The target is a single-stranded DNA cytosine deaminase-like protein from Afrotheria.

Target sequence: MTMVAKDTWDFLFQYENLQFADGRNMTYLCYCVEEKNGDTPMLLHIDVLQNEVAGSHVEILFLSFMRRFLASIDQSLQEARESQVTWYISWSPCADCANTVATFLRERNNVHLRLFASRLYYRDVPEYQQGLRALKEAGAQVEIMSSLEFSDCWDHFVDHQGECFEPWEEMDENVEIFSQKLQDILETR

Starting antibody Fv, with heavy (HC) and light (LC) chains each numbered sequentially: VH: QVQLVQSGSELKKPGASVKVSCKASGYTFTFVPIHWVRQAPGQGLEWMGWINTHTGEPTYADDFKGRFVFSLDTSVSTAYLQISSLKAEDTAVYYCARVKRSINELGYWGQGTLVTVSS VL: DIVMTQSPLSLPVTPGEPASISCKSSQSLFDAQYSINALAWYLQKPGQSPQLLIYWASKRLSGVPDRFSGSGSGTDFTLKISRVEAEDVGVYYCKQSYNGHAFGQGTKLEIK

Here is the predicted structure of the unmutated complex.
Amino acid sequence: MTMVAKDTWDFLFQYENLQFADGRNMTYLCYCVEEKNGDTPMLLHIDVLQNEVAGSHVEILFLSFMRRFLASIDQSLQEARESQVTWYISWSPCADCANTVATFLRERNNVHLRLFASRLYYRDVPEYQQGLRALKEAGAQVEIMSSLEFSDCWDHFVDHQGECFEPWEEMDENVEIFSQKLQDILETR
Amino acid sequence: QVQLVQSGSELKKPGASVKVSCKASGYTFTFVPIHWVRQAPGQGLEWMGWINTHTGEPTYADDFKGRFVFSLDTSVSTAYLQISSLKAEDTAVYYCARVKRSINELGYWGQGTLVTVSS
Amino acid sequence: DIVMTQSPLSLPVTPGEPASISCKSSQSLFDAQYSINALAWYLQKPGQSPQLLIYWASKRLSGVPDRFSGSGSGTDFTLKISRVEAEDVGVYYCKQSYNGHAFGQGTKLEIK
Repeated sequence: MTMVAKDTWDFLFQYENLQFADGRNMTYLCYCVEEKNGDTPMLLHIDVLQNEVAGSHVEILFLSFMRRFLASIDQSLQEARESQVTWYISWSPCADCANTVATFLRERNNVHLRLFASRLYYRDVPEYQQGLRALKEAGAQVEIMSSLEFSDCWDHFVDHQGECFEPWEEMDENVEIFSQKLQDILETR
Repeated sequence: QVQLVQSGSELKKPGASVKVSCKASGYTFTFVPIHWVRQAPGQGLEWMGWINTHTGEPTYADDFKGRFVFSLDTSVSTAYLQISSLKAEDTAVYYCARVKRSINELGYWGQGTLVTVSS
Repeated sequence: DIVMTQSPLSLPVTPGEPASISCKSSQSLFDAQYSINALAWYLQKPGQSPQLLIYWASKRLSGVPDRFSGSGSGTDFTLKISRVEAEDVGVYYCKQSYNGHAFGQGTKLEIK
């Protein structure tokens, strides 16, 4: 696996949580995998993914990695291992990717996903809304990135050269708007 | 506090060149594209295109591919419109503009630069 | 390319009376990704730079008087001024931002 830190400009542009995010045509995924045994999580893996130009979405790239990762640790373990996966994703999944991830989670009761999205992709389109509900029904925690998550992502995935994270204009207002929208989506029957 | 301040009016002869500047302040220049809009005397607004202020890559509307060149100097937060081989029909006010990012509409405008091309 | 067509091109109005400007696009401006219509209205007062009034077809920019309202979706849009005032004189433009940008021809609003 190869860890690729985002430079400061790329992160600030790609993760800006605008309601009309012109020019953000690619999806970025910053993620970590932790061992969830006991009270003290242990970081096992950290990486940054982006969509391939003519190929797979970041969600599918992650699942490919995760399948190989789980296979590799089965040989070293004779007891149940709980994996906590945290996603900081610039766009919430499309309907197909959401359903594929949900299927993966239903097939594996030892993988726990906490998904934080900067922006909701096609947020008023019913099939995309249903994809998000399928993720929740499969046991994922589905949330909007707040200032805490943006700051955490900056600290751990960005080559910030010691600079502190500075929120962009209207960040908190947009967090509230997206969070209310997501809550409405997830609580609809 | 976002401001776009353009260079002064220009009087040119046909065949000459002109370079209009647009100095930005009050925001991080490389985060938001600069657009250019033309208005010939007594005419409507024409969108000319935009320049990505991070990469310097311009995008031109079809009617403005050729003699019109967008460029930048990011060290002074300035965008430029250069027009070569000036024609009388290039006489116009040229505006730079920037979107209001949350809504992606041109919410900030320069004061305009009149370019007059006459013999 | 998306063509924007305004009507009327000239609109003389008596102060205090309503005004209505139509804008049609050659293709739908509805953006399902963002659930908005990518249509804006601008006013250029005499001797001034254009100023944004309405975005996403119907939303007033902060500071724009409530006598201005926008409506429509898809390909047909309307700007209305409920009671025209002398300060409303100028040229009104619709503009699409769905694919690139393009302005309508403008509607010159004048006081009779």

Every structure and every effect on binding here is a computer prediction rather than a measurement.

## Candidate 1: HC 30

We begin in CDR-H1 with HC p.Thr30Gly. The threonine's backbone hydrogen-bonds to target Trp9. Predicted binding is essentially unchanged, so the starting design remains our parent. Glycine keeps the bond, which needs no side chain.

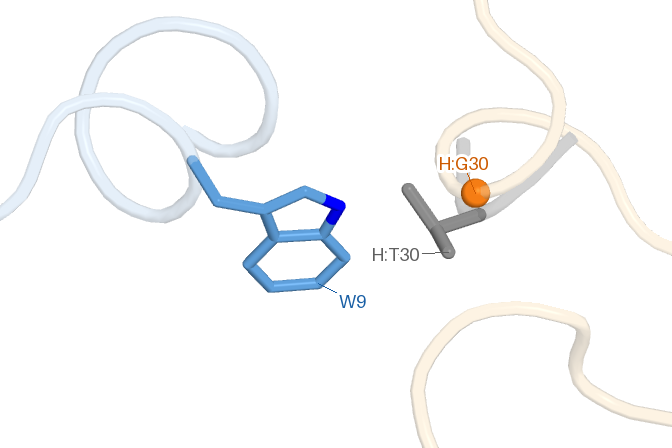
HC p.Thr30Gly beside target Trp9, with the old side chain gray, the new one orange and target residues blue. In every panel, a dashed line is a polar contact in that particular model; the text follows the consensus of the predictions, so the two can differ.

## Candidate 2: LC 32

LC p.Ala32Glu alters a CDR-L1 alanine resting on target Tyr122. This candidate is a better predicted binder and becomes the parent. Glutamate still meets Tyr122 and also reaches target Val125, although HC Asn104 loses a hydrogen bond to target Asp22. No salt bridge appears, so length probably matters more than charge.

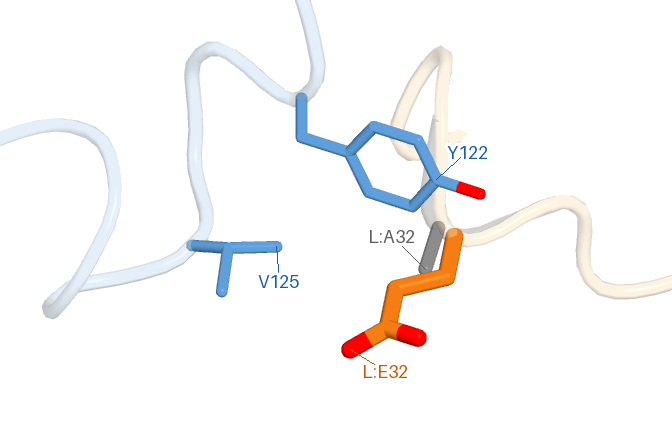
LC p.Ala32Glu with target Tyr122 and Val125.

## Candidate 3: HC 101 and LC 33

Next comes HC p.Arg101His + LC p.Gln33Trp. The arginine, in CDR-H3, forms a salt bridge with target Glu16, while the glutamine lies against target Tyr121 and Tyr122. The pair is expected to hurt badly, and we drop it. No reliable pose emerges. Histidine is shorter and mostly neutral, and tryptophan may crowd the tyrosines, but we cannot separate their effects.

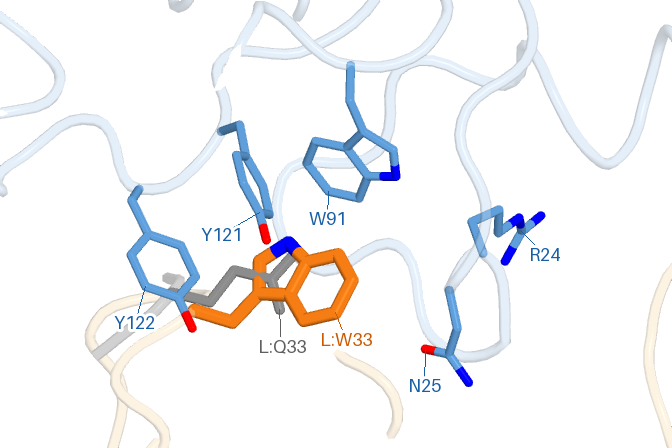
LC p.Gln33Trp among target Arg24, Asn25, Trp91, Tyr121 and Tyr122.

## Candidate 4: HC 102

HC p.Ser102Asn replaces a CDR-H3 serine that hydrogen-bonds to target Glu170. The result is a much better predicted binder, and our new parent. Asparagine keeps that bond, adds bonds to target Asn174 and the backbone of target Gln19, and nestles against Gln19. Its own backbone pairs with that of target Phe20. The longer amide, both donor and acceptor, seems to tie these separate stretches of the target together.

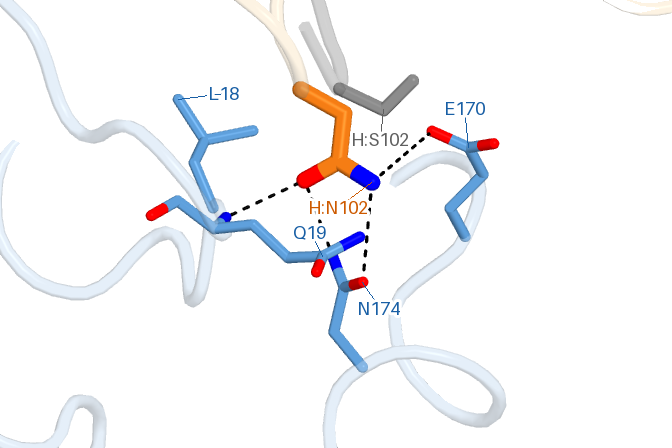
HC p.Ser102Asn with target Leu18, Gln19, Glu170 and Asn174.

## Candidate 5: HC 54 and 102

In HC p.His54Arg + HC p.Asn102Ser, we change a CDR-H2 histidine touching target Trp9 and the asparagine holding that network. Together they are expected to hurt greatly, so the parent stays. Arginine retains Trp9 and gains salt bridges to target Asp7 and Asp10, but serine keeps only the bond to target Glu170. Given candidate 4, the lost network is the likely cause.

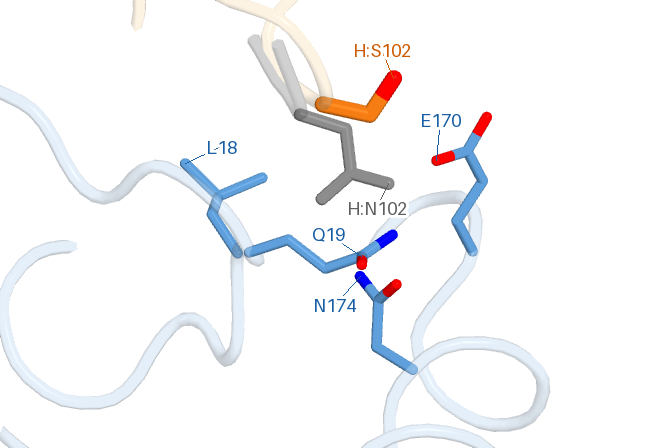
HC p.Asn102Ser with target Leu18, Gln19, Glu170 and Asn174.

## Candidate 6: HC 104 and LC 34

Now consider HC p.Asn104Tyr + LC p.Tyr34Val. The CDR-H3 asparagine touches target Phe20 and Asp22. The CDR-L1 tyrosine sits against target Gln19, Phe20 and Trp91 and hydrogen-bonds to the backbone of target Ala21. We get a far poorer predicted binder and discard it. Its placement is uncertain, but added bulk on one side of Phe20 or a lost ring on the other could be responsible.

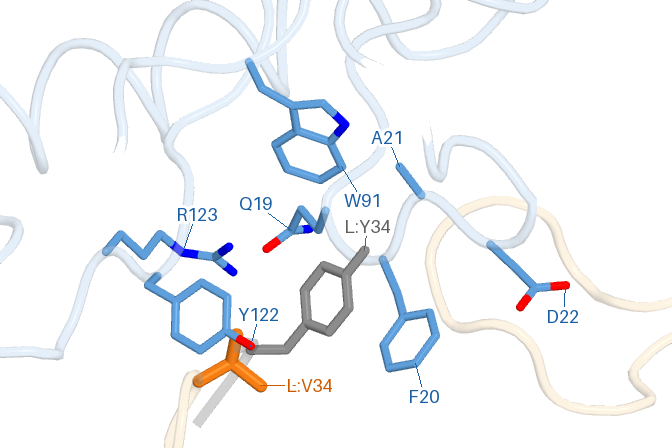
LC p.Tyr34Val laid onto the parent's pose, near target Gln19, Phe20, Ala21 and Trp91.

## Candidate 7: LC 33

LC p.Gln33Leu revisits the glutamine against target Tyr121 and Tyr122. It is expected neither to help nor to hurt, and we keep the parent. Leucine touches the same tyrosines, suggesting that the amide is dispensable.

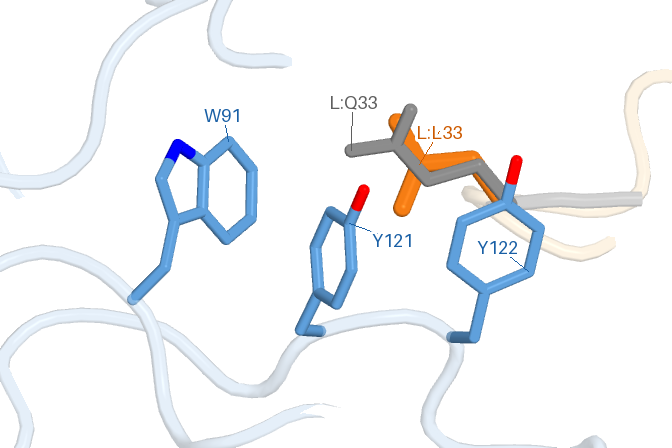
LC p.Gln33Leu with target Trp91, Tyr121 and Tyr122.

## Candidate 8: HC 102 and LC 34

HC p.Asn102Ser + LC p.Tyr34Asp changes the asparagine linking target Gln19, Phe20, Glu170 and Asn174, and the tyrosine beside target Phe20 and Trp91. This is a poorer predicted binder, and is set aside. Serine again holds only Glu170. Aspartate loses Trp91 but keeps the tyrosine's other contacts and forms a salt bridge with target Arg123. That may partly offset the serine, though several other contacts shift too.

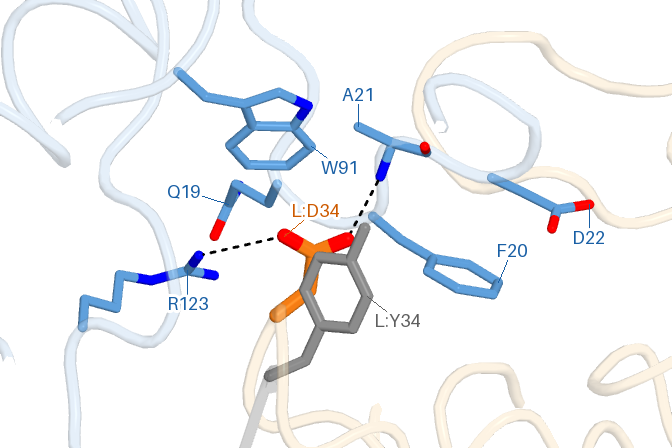
LC p.Tyr34Asp near target Gln19, Phe20, Ala21, Trp91 and Arg123.

## Candidate 9: HC 101 and LC 34

With HC p.Arg101Val + LC p.Tyr34Leu, we replace the arginine on target Glu16 and Leu18 and the tyrosine bonded to target Ala21. The combination is expected to hurt severely and goes no further. There is no dependable pose to inspect. Neither new side chain can make its predecessor's polar interaction, so either might contribute.

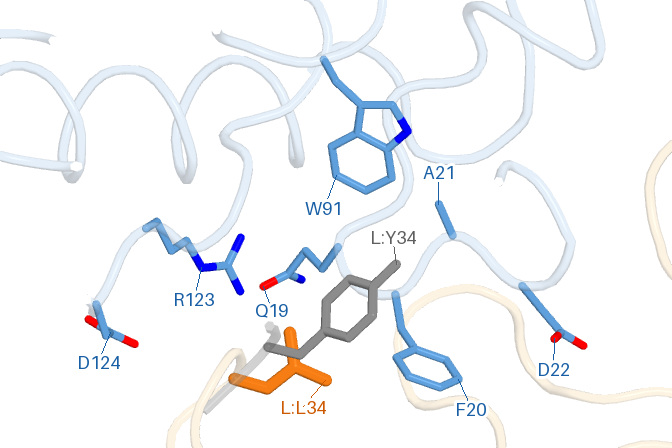
LC p.Tyr34Leu near target Gln19, Phe20, Ala21 and Trp91.

## Candidate 10: HC 101 and LC 56

HC p.Arg101Val + LC p.Trp56Asp involves the same partner of target Glu16, plus a CDR-L2 tryptophan lying on target Gln19. It makes a much poorer predicted binder, leaving the parent in place. Valine keeps target Leu18 but loses the salt bridge, and aspartate finds no lasting contact. HC contacts around target Trp9 rearrange, and HC Asn102 loses its backbone pairing with target Phe20. Both edits plausibly remove support.

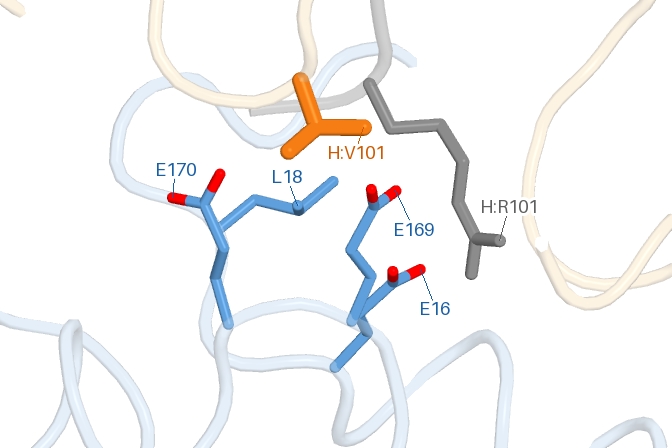
HC p.Arg101Val with target Glu16, Leu18, Glu169 and Glu170.

## Candidate 11: HC 101

HC p.Arg101Lys changes only the arginine that meets target Glu16 and Leu18. Predicted binding stays about level, and the parent is retained. Lysine preserves both the salt bridge and the packing, so a long, positive side chain appears sufficient.

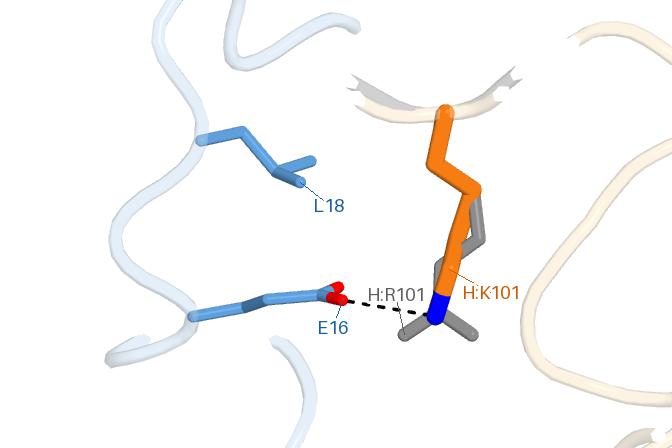
HC p.Arg101Lys with target Glu16 and Leu18.

## Candidate 12: HC 30 and 102

We turn to HC p.Thr30Glu + HC p.Asn102Ile. The threonine bonds to target Trp9, and the asparagine to target Gln19, Phe20, Glu170 and Asn174. These edits are expected to hurt substantially and are not kept. Glutamate only grazes Trp9, while isoleucine leans on Glu170 without any hydrogen bond. A nonpolar side chain probably suits this polar site badly, though glutamate may share the blame.

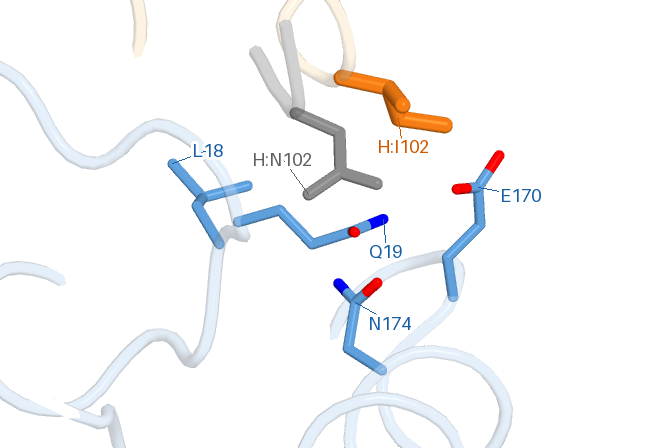
HC p.Asn102Ile with target Leu18, Gln19, Glu170 and Asn174.

## Candidate 13: HC 104

HC p.Asn104Asp alters the asparagine against target Phe20 and Asp22. The candidate is a poorer predicted binder, so we leave it behind. Aspartate keeps Phe20 but brings a negative charge close to Asp22, making repulsion the likely explanation. LC Ser35 also loses its hydrogen bond to target Asp124.

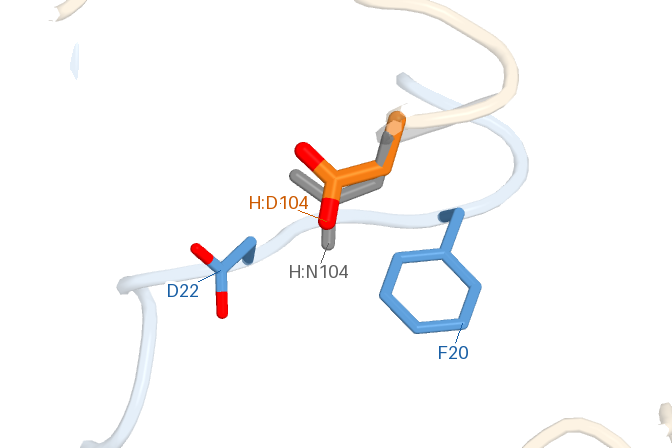
HC p.Asn104Asp with target Phe20 and Asp22.

## Candidate 14: LC 31 and 33

In CDR-L1, LC p.Asp31Ile + LC p.Gln33Leu replaces an aspartate just brushing target Phe20 and the glutamine on target Tyr121 and Tyr122. The pair is expected to help, and this becomes the parent. Isoleucine settles against Phe20, and leucine adds target Trp91 to the tyrosines. Since leucine alone made little difference, the gain probably comes from isoleucine's nonpolar contact with the ring, perhaps with the edits cooperating.

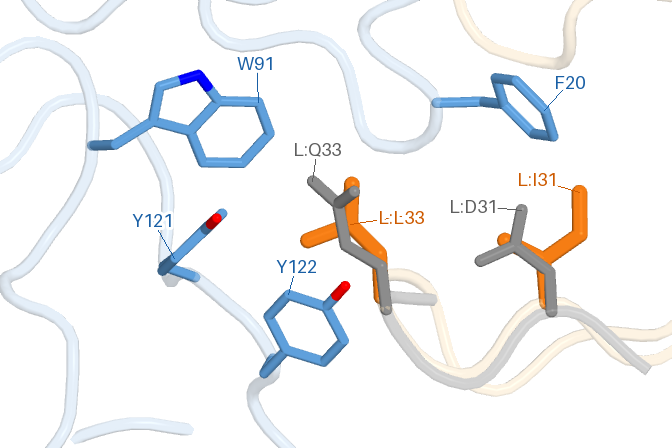
LC p.Asp31Ile + LC p.Gln33Leu with target Phe20, Trp91, Tyr121 and Tyr122.

## Candidate 15: HC 104 and LC 33

HC p.Asn104Asp + LC p.Leu33Ile changes the asparagine beside target Phe20 and Asp22 and the leucine on target Trp91, Tyr121 and Tyr122. This is a far poorer predicted binder, and the parent stands. Aspartate again faces Asp22, while isoleucine, which branches nearer the backbone, misses Trp91. Binder contacts with target Trp9 and Gln19 also thin out. The drop exceeds that of aspartate alone, hinting that isoleucine adds to it, although the parents differ.

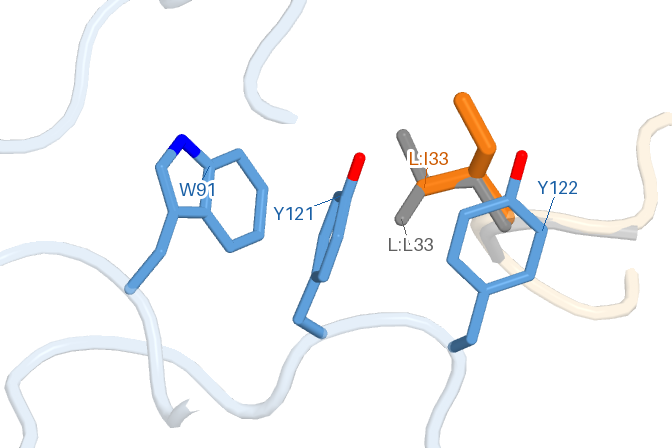
LC p.Leu33Ile with target Trp91, Tyr121 and Tyr122.

## What this target wants

Candidate 14 is the best overall, carrying HC p.Ser102Asn + LC p.Asp31Ile + LC p.Ala32Glu + LC p.Gln33Leu. It is a far better predicted binder than the start, with a confidently modelled interface.

Final sequence: VH: QVQLVQSGSELKKPGASVKVSCKASGYTFTFVPIHWVRQAPGQGLEWMGWINTHTGEPTYADDFKGRFVFSLDTSVSTAYLQISSLKAEDTAVYYCARVKRNINELGYWGQGTLVTVSS VL: DIVMTQSPLSLPVTPGEPASISCKSSQSLFIELYSINALAWYLQKPGQSPQLLIYWASKRLSGVPDRFSGSGSGTDFTLKISRVEAEDVGVYYCKQSYNGHAFGQGTKLEIK

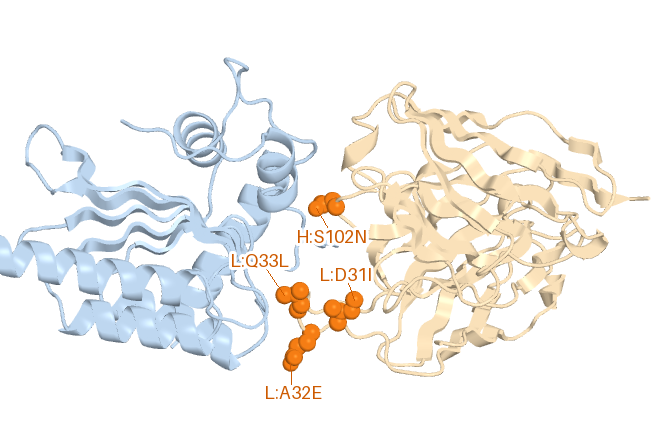
The final complex, with the target pale blue, the binder pale orange and side chains that differ from the start as orange spheres.

The predictions favor a binder that grips the target's loop from Glu16 to Asp22. In CDR-H3, that means asparagine at HC 102, linking the loop to target Glu170 and Asn174, arginine or lysine at HC 101 for target Glu16, and neutral asparagine at HC 104 beside target Asp22.

On the light chain, they favor covering the target's aromatic rings: isoleucine at LC 31 on Phe20, glutamate at LC 32 reaching Tyr122 and Val125, and leucine at LC 33 on Trp91, Tyr121 and Tyr122. LC Tyr34 and Trp56 look worth keeping, though neither is tested alone. At the edge, HC Phe31 and His54 cover target Trp9, and HC 30 tolerates glycine.

They disfavor negative charge at HC 104 and serine at HC 102. With less certainty, because the edits come in pairs, they also argue against isoleucine at HC 102, losing the positive charge at HC 101, and tryptophan or isoleucine at LC 33.